The target was a short-chain dehydrogenase from Alphaproteobacteria: MKTALLLGTTGMLNAAVAHATARVKKAVVVSRNADRFSFGNDLLDVKLTRVAADYDDTAALLAALECHAPFDLALTWIHPRAELLRAALDALVAPGGLLVEVMGSRSILTGPKGEPSIAALRGEALAHQTGFAYAQVVLGFVREGETSRWLNHEEISAAAIAQMEMPLARRIAGTLEPWDERPR

The starting minibinder was: MKLRPNREPTRAEIAFLYNLVRGIKELVKELPGFSDGDILEEIMSRKGLDPDDELLRRVIMFLVRRLR

The two are predicted to dock like this:
């Protein structure tokens, strides 16, 4: 793989970001504070291109990414409000590439009239495309006896790494059941 | 279409955006002799989009160039 896009994934997905960067020649990291991002590892850091995000201006962000596209690997965790950006990502992924999309647990909720979940809508939109592989990570939670906690950073990254190693349409990190026991 | 910073998009808005991307892919294949600007205006018309939505126009133009 030549080039990776790492969008919205620094911090909680650092191990997955390092894994992706190790697999490519160039890694484009997008975050609000991208200029401060480092692995603390010169072998990985040398591969970085840092792009500062302005998620309020999708067109400007796409323009900043254009000269680095196409991406053989994209690892993304896009804020729900940036749906135009999410929809445009299809145009940035290389033929034969892989898009791994991380989504919050609410992405699997059906609508009140039985409408498809957001995860299902995205999956259906991409099911007819044969240009690249699409793999979802839906973030659940962890049951500990009678209580629950959110996933830690390592658990989140492990699910994303699994998708990069062996893509499936969807992986659940942790559990989504019982839904009413999700952490506060 | 314009996503609000403090509101999640509706399922209809999400479906619309994915249909828009698919429509652009189809149109660049149907109209290979058309300029990028002509394809932009055709998709804006077919999808009933606000012709003054400059953000959406810029993103569609990006998609037209990339999806050729």
């Amino acid at each position: 793989m030549k080039t990776a896009l790492l969008l919205g994934t620094t911090g909680m997905l650092n191990a997955a970001v390092a894994h992706a960067t190790a697999r490519v020649k160039k890694a484009v990291v997008v975050s609000r504070n991208a200029d401060r991002f480092s692995f603390g590892n010169d072998l990985l850091d040398v591969k970085l291109t840092r792009v500062a995000a302005d998620y309020d201006d999708t067109a400007a962000l796409l323009a900043a990414l254009e000269c680095h596209a196409p991406f053989d690997l994209a690892l993304t965790w896009i804020h729900p409000r940036a749906e135009l950006l999410r929809a445009a990502l299809d145009a940035l992924v290389a033929p034969g590439g892989l898009l791994v999309e991380v989504m919050g647990s609410r992405s699997i909720l059906t609508g009140p009239k039985g409408e498809p979940s957001i995860a299902a809508l995205r999956g259906e939109a991409l099911a007819h495309q044969t240009g690249f592989a699409y793999a979802q990570v839906v973030l659940g939670f962890v049951r500990e006896g009678e209580t629950s906690r959110w996933l830690n950073h390592e658990e989140i990254s492990a699910a994303a790494i699994a998708q990069m190693e062996m893509p499936l349409a969807r992986r659940i990190a942790g559990t989504l059941e019982p839904w009413d026991e999700r952490p506060r | 279409m314009k996503l609000r910073p403090n509101r999640e998009p509706t399922r209809a808005e999400i479906a619309f955006l994915y249909n828009l991307v698919r429509g652009i892919k189809e149109l660049v294949k149907e109209l290979p002799g058309f300029s990028d600007g002509d394809i932009l205006e055709e998709i804006m018309s077919r999808k009933g989009l606000d012709p003054d939505d400059e953000l959406l126009r810029r993103v569609i133009m990006f998609l037209v160039r990339r999806l050729r």

All effects on binding were estimated from computed structures, and none has been tested by experiment.

The first mutant, I14→K + V59→F, was predicted to bind far worse than the starting design. I14, on the binder's first helix, had rested against target E83, I118 and L121, and V59, on its third helix, against target T58, A59, L62 and L84. The mutant could not be placed reliably on the target. A buried charge or an oversized ring could each have been responsible, and the starting design remained the incumbent.

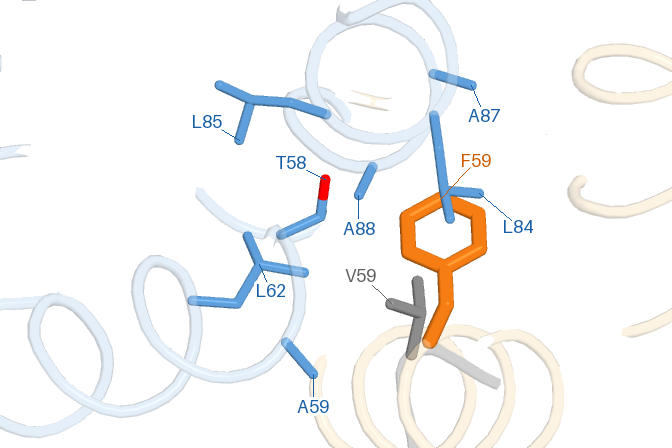
V59→F is laid onto the earlier pose, with the old side chain gray, the new one orange, and target residues including T58, A59, L62 and L84 blue. The close-ups each come from a single predicted structure, whose polar contacts are dashed; only those that persist from model to model count as bonds in the text.

R7→K made no appreciable difference to predicted binding. Both positively charged side chains only grazed target R81 from a binder loop, so there seemed little to gain or lose. Arginine stayed.

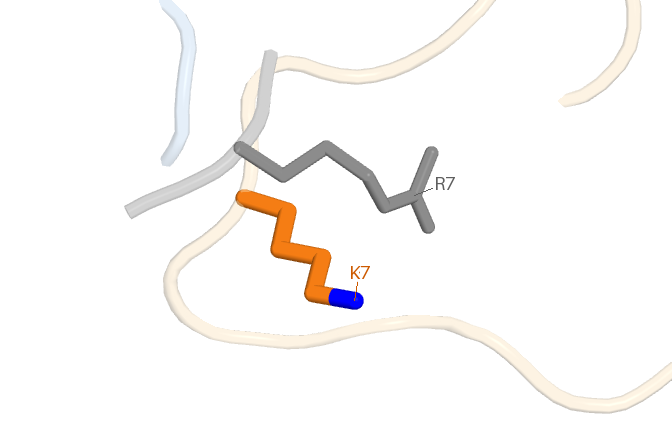
R7→K is shown with no target residue near enough to be drawn.

Next door, E8→Y was predicted to be tolerated, without advantage. Tyrosine kept the contact with target P80 and reached R106, but binder V21 and L67 lost their contacts with target A87 and A91. Gains and losses may have cancelled, and the substitution was dropped.

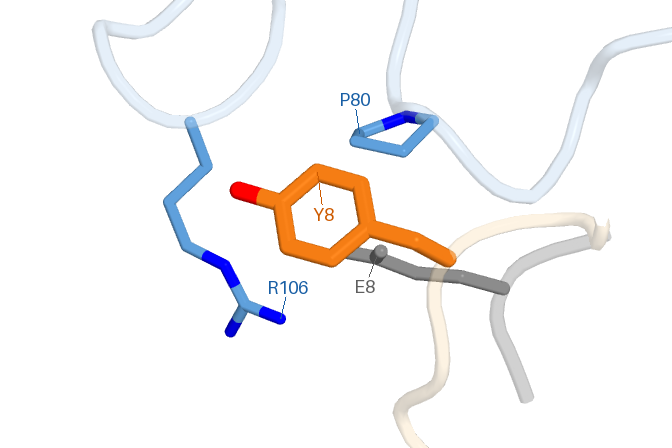
E8→Y appears beside target P80 and R106.

L55→F + L63→F, both on the third helix, gave a poorer predicted binder and was discarded. Binder position 55 kept target L84 but gave up T58 and A59, while position 63 spread from target A88 onto A87 and A91. Several other contacts rearranged, suggesting that the rings disturbed the fit, though neither could be blamed individually.

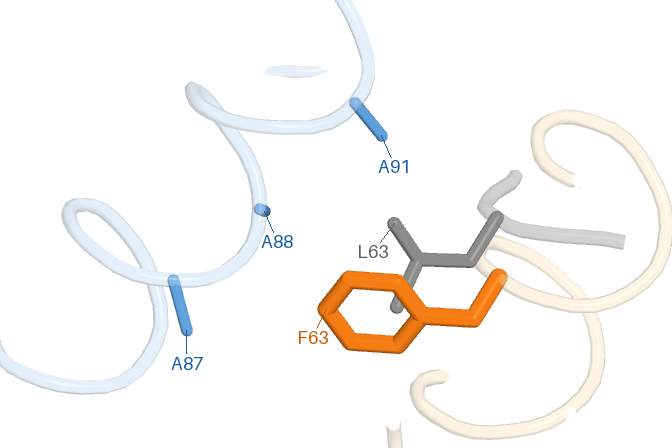
L63→F is drawn with target A87, A88 and A91.

The calculation favored F62→M, which became the incumbent. On the third helix, phenylalanine had lain against target L62, E66 and L92; methionine kept L62 and settled against A59 and A63 instead. Its flexible, nonpolar chain probably suited the surface formed by these small alanines better than a rigid ring. Contacts also changed farther away, with binder Y18 gaining packing against target E83 and R86, and binder I14 losing target L121.

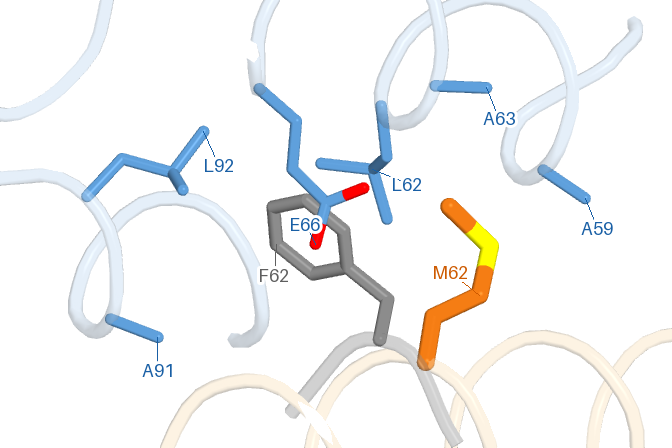
F62→M is shown among target A59, L62, A63, E66 and L92.

I14→L was predicted to bind better and was carried forward. Leucine touched target E83 and I118 just as isoleucine had, while binder L55 gained target L84 and binder R22 lost target Q129. These contacts offered no clear explanation, although moving the side chain's branch away from the backbone may have suited the first helix.

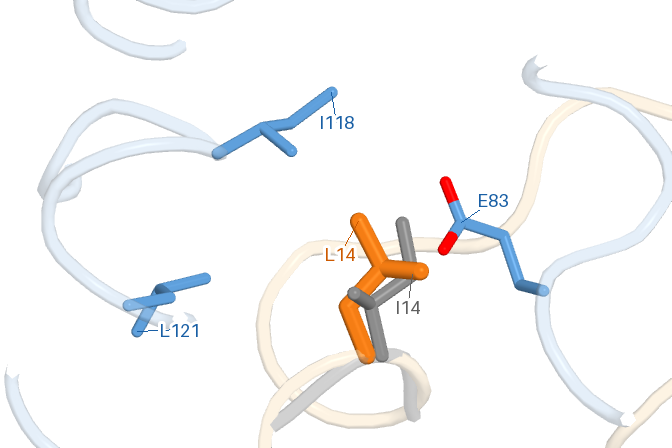
I14→L appears with target E83, I118 and L121.

With N6→G, predicted binding stayed about level, and the incumbent stood. The loop asparagine had only brushed target R81, and glycine made no lasting contact, so that side chain apparently contributed little.

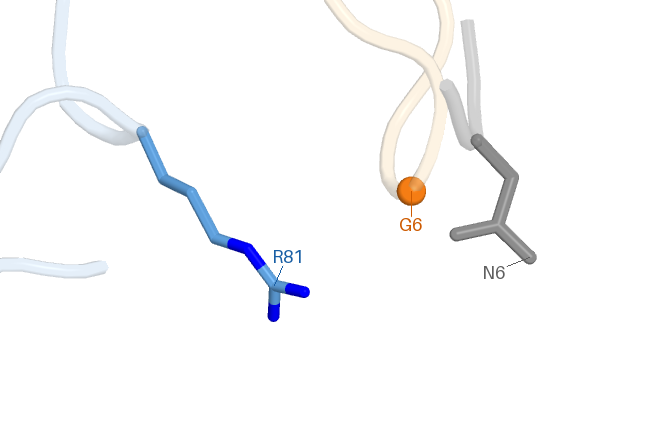
N6→G is drawn near target R81.

R66→Q, near the end of the third helix, was expected neither to help nor to hurt. Arginine had formed a salt bridge with target E66 and a hydrogen bond to the backbone of target A91, whereas glutamine retained only the packing against target L92. Those polar bonds may have been worth little in competition with water. The substitution was not adopted.

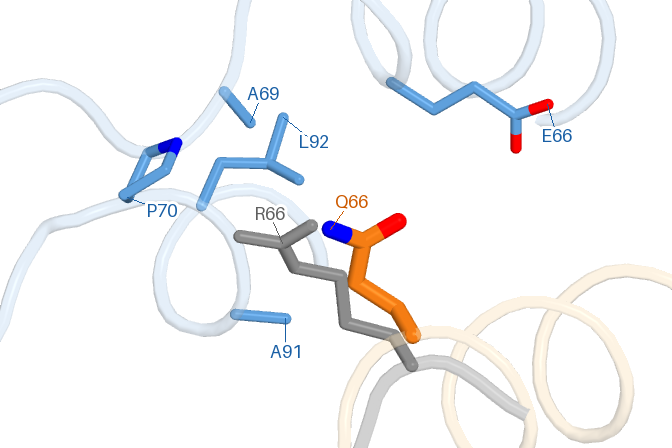
R66→Q is shown with target E66, A69, A91 and L92.

The calculation was indifferent to L63→I, and leucine was retained. Isoleucine added target A91 to the existing contact with A88, but binder V59 lost target T58 and A59, and binder L17 lost target L84. A nonpolar side chain of equal size seemed to fit about equally well.

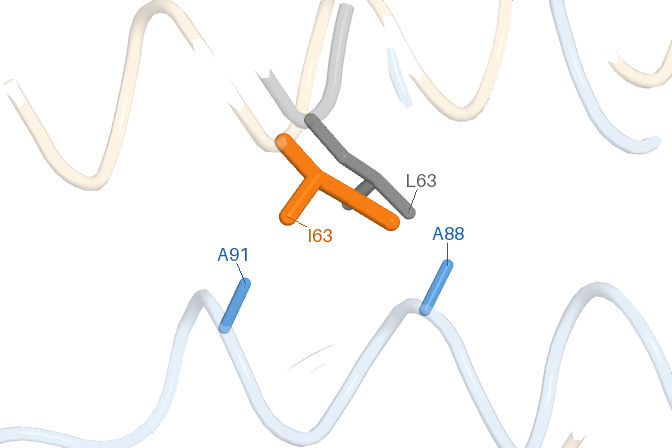
L63→I appears against target A88 and A91.

L14→R + M62→V was predicted to be severely damaging and went no further. Binder L14 had met target E83 and I118, and binder M62 target A59, L62 and A63, but the mutant yielded no dependable arrangement of the complex. Arginine may have brought charge too near the nonpolar I118, or valine may have lacked methionine's reach; their effects could not be separated.

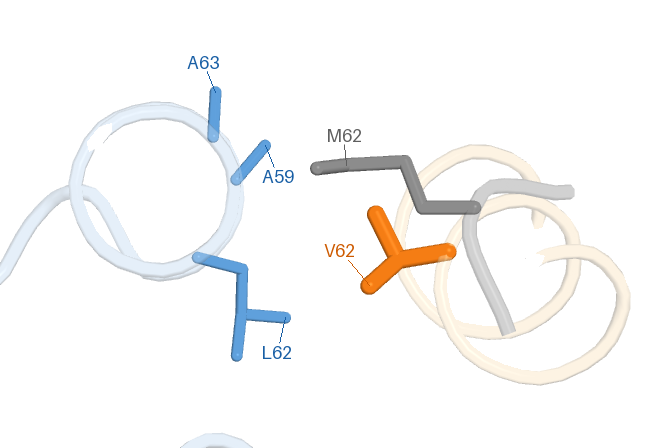
M62→V is laid onto the earlier pose beside target A59, L62 and A63.

N6→G + L55→Y was predicted to be advantageous, and both substitutions entered the incumbent. Where leucine had touched only target L84, tyrosine also packed against A59 and hydrogen-bonded to D57 and the backbone of T58 and A59. Glycine merely skimmed target R81 and had been neutral alone, so the gain probably came from tyrosine, whose ring preserved nonpolar packing while its hydroxyl could engage polar partners.

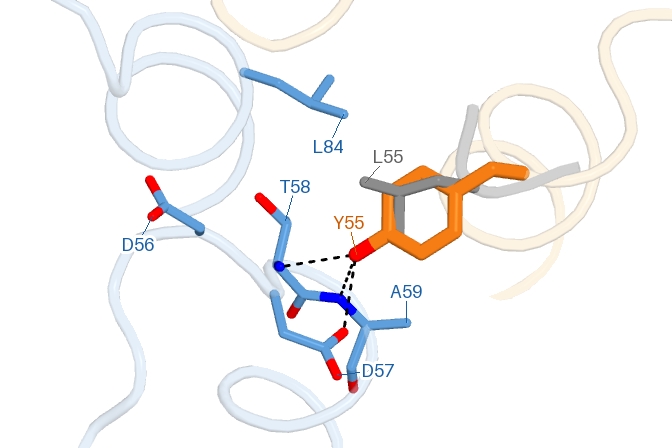
L55→Y is drawn with target D56, D57, T58, A59 and L84.

The neighboring substitution L56→K was strongly disfavored by the calculation and was rejected. Leucine had made only glancing contact with target L84, and lysine held no steady contact. Binder Y18 lost its packing against target E83, while binder E8 gained a salt bridge to target R81. These changes hardly explained so large an effect; perhaps leucine had supported the binder's own fold.

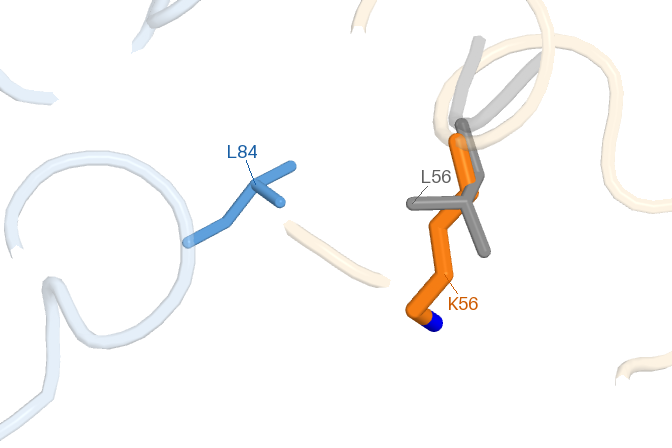
L56→K is shown near target L84.

E42→A, on the second helix, left predicted binding essentially unchanged and was not kept. Neither side chain engaged the target, consistent with a position outside the interface.

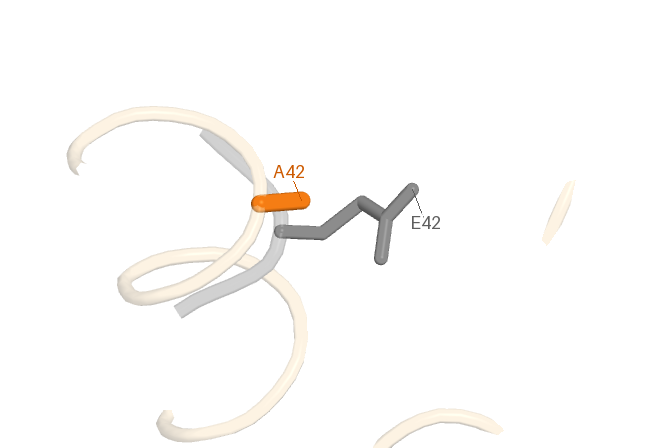
E42→A appears with no target residue within drawing distance.

L63→Y produced a much poorer predicted binder, so the incumbent held. Leucine had sat against target A88; tyrosine instead packed against A87 and hydrogen-bonded to its backbone. The binder shifted, and its Y18 lost packing against target E83, R86 and I118. The long ring was probably too bulky for this spot, costing more than a hydrogen bond could repay.

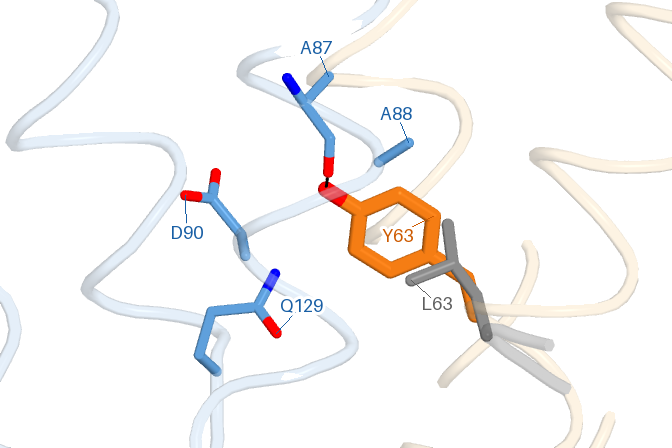
L63→Y is shown with the old binder laid onto the new pose, near target A87, A88, D90 and Q129.

On the first helix, R22→L was predicted to be tolerated but no better. Leucine kept the contact with target H128 and lost Q129, suggesting that arginine's charge and length mattered little there. The incumbent was unchanged.

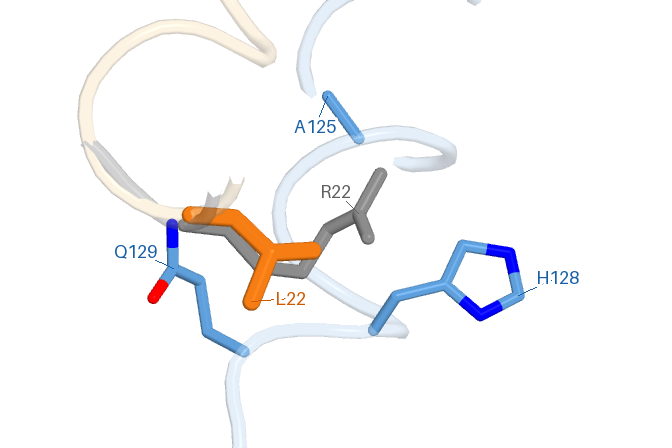
R22→L is drawn beside target A125, H128 and Q129.

P9→Y + M62→W was expected to hurt and was set aside. In the binder loop, tyrosine added target R81 to proline's contact with E83. Tryptophan kept target L62 but traded A59 and A63 for L92 and E66, hydrogen-bonding to the latter, while binder Y55 lost its hydrogen bonds to target D57 and A59. The resemblance to the earlier phenylalanine pointed toward the ring at binder position 62, though this mutant did not isolate it.

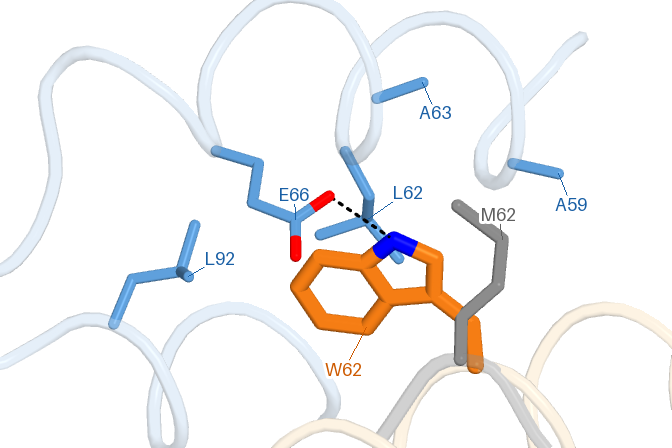
M62→W appears among target A59, L62, A63, E66 and L92.

L17→A was predicted to bind worse, and leucine stayed. From the first helix it had pressed against target E83 and L84, whereas alanine scarcely reached E83 and A87. Binder Y18 also lost target I118, and binder Y55 lost target L84. Shortening the side chain probably left a gap that loosened the surrounding packing.

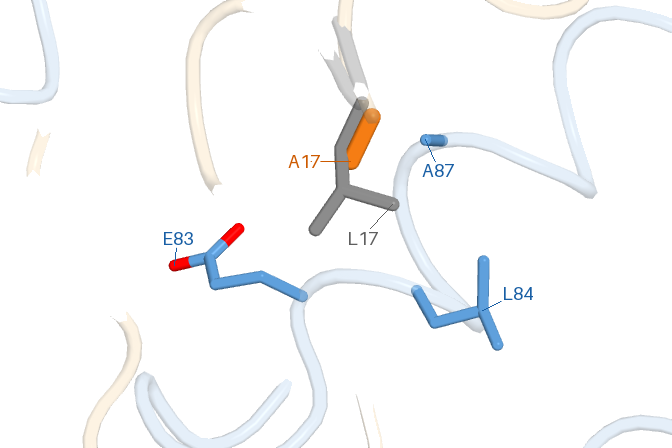
L17→A is shown with target E83, L84 and A87.

The best design overall carried N6→G + I14→L + L55→Y + F62→M and was predicted to bind far better than the start, with a confidently modeled interface. Its sequence was: MKLRPGREPTRAELAFLYNLVRGIKELVKELPGFSDGDILEEIMSRKGLDPDDEYLRRVIMMLVRRLR

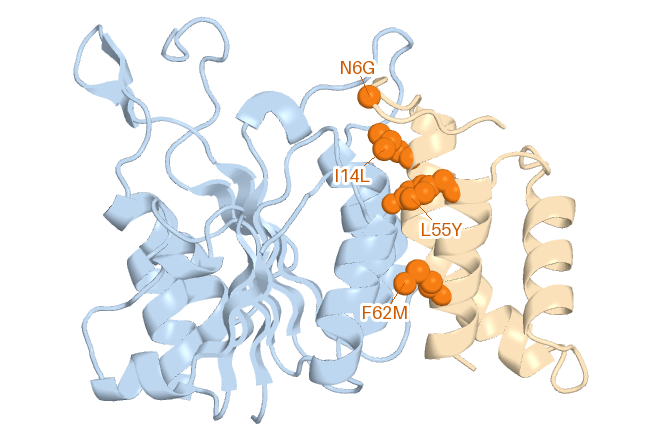
The final complex shows the target in pale blue and the binder in pale orange, with side chains that differ from the start as orange spheres.

The predictions favored a binder that laid its first and third helices against the target with closely fitted nonpolar side chains. On the first helix, that meant leucine at 14 against target E83 and I118, and leucine rather than alanine at 17 against target E83 and L84. Binder R11 hydrogen-bonded to the backbone of target L109 and P116, and binder Y18 to target E83, though neither was varied.

On the third helix, the calculation favored tyrosine at 55 to span target D57 and L84, flexible methionine at 62 over target A59, L62 and A63, and leucine or isoleucine at 63 against target A88, with binder L56 and V59 retained. It strongly disfavored lysine at binder position 56 and tyrosine at 63. A positive charge at 14, phenylalanine at 59, and valine or tryptophan at 62 were suspect, but appeared only in paired substitutions. Single substitutions at binder positions 6 to 8, 22, 42 and 66 mattered little, and new hydrogen bonds seemed to improve predicted binding only when the surrounding packing largely survived.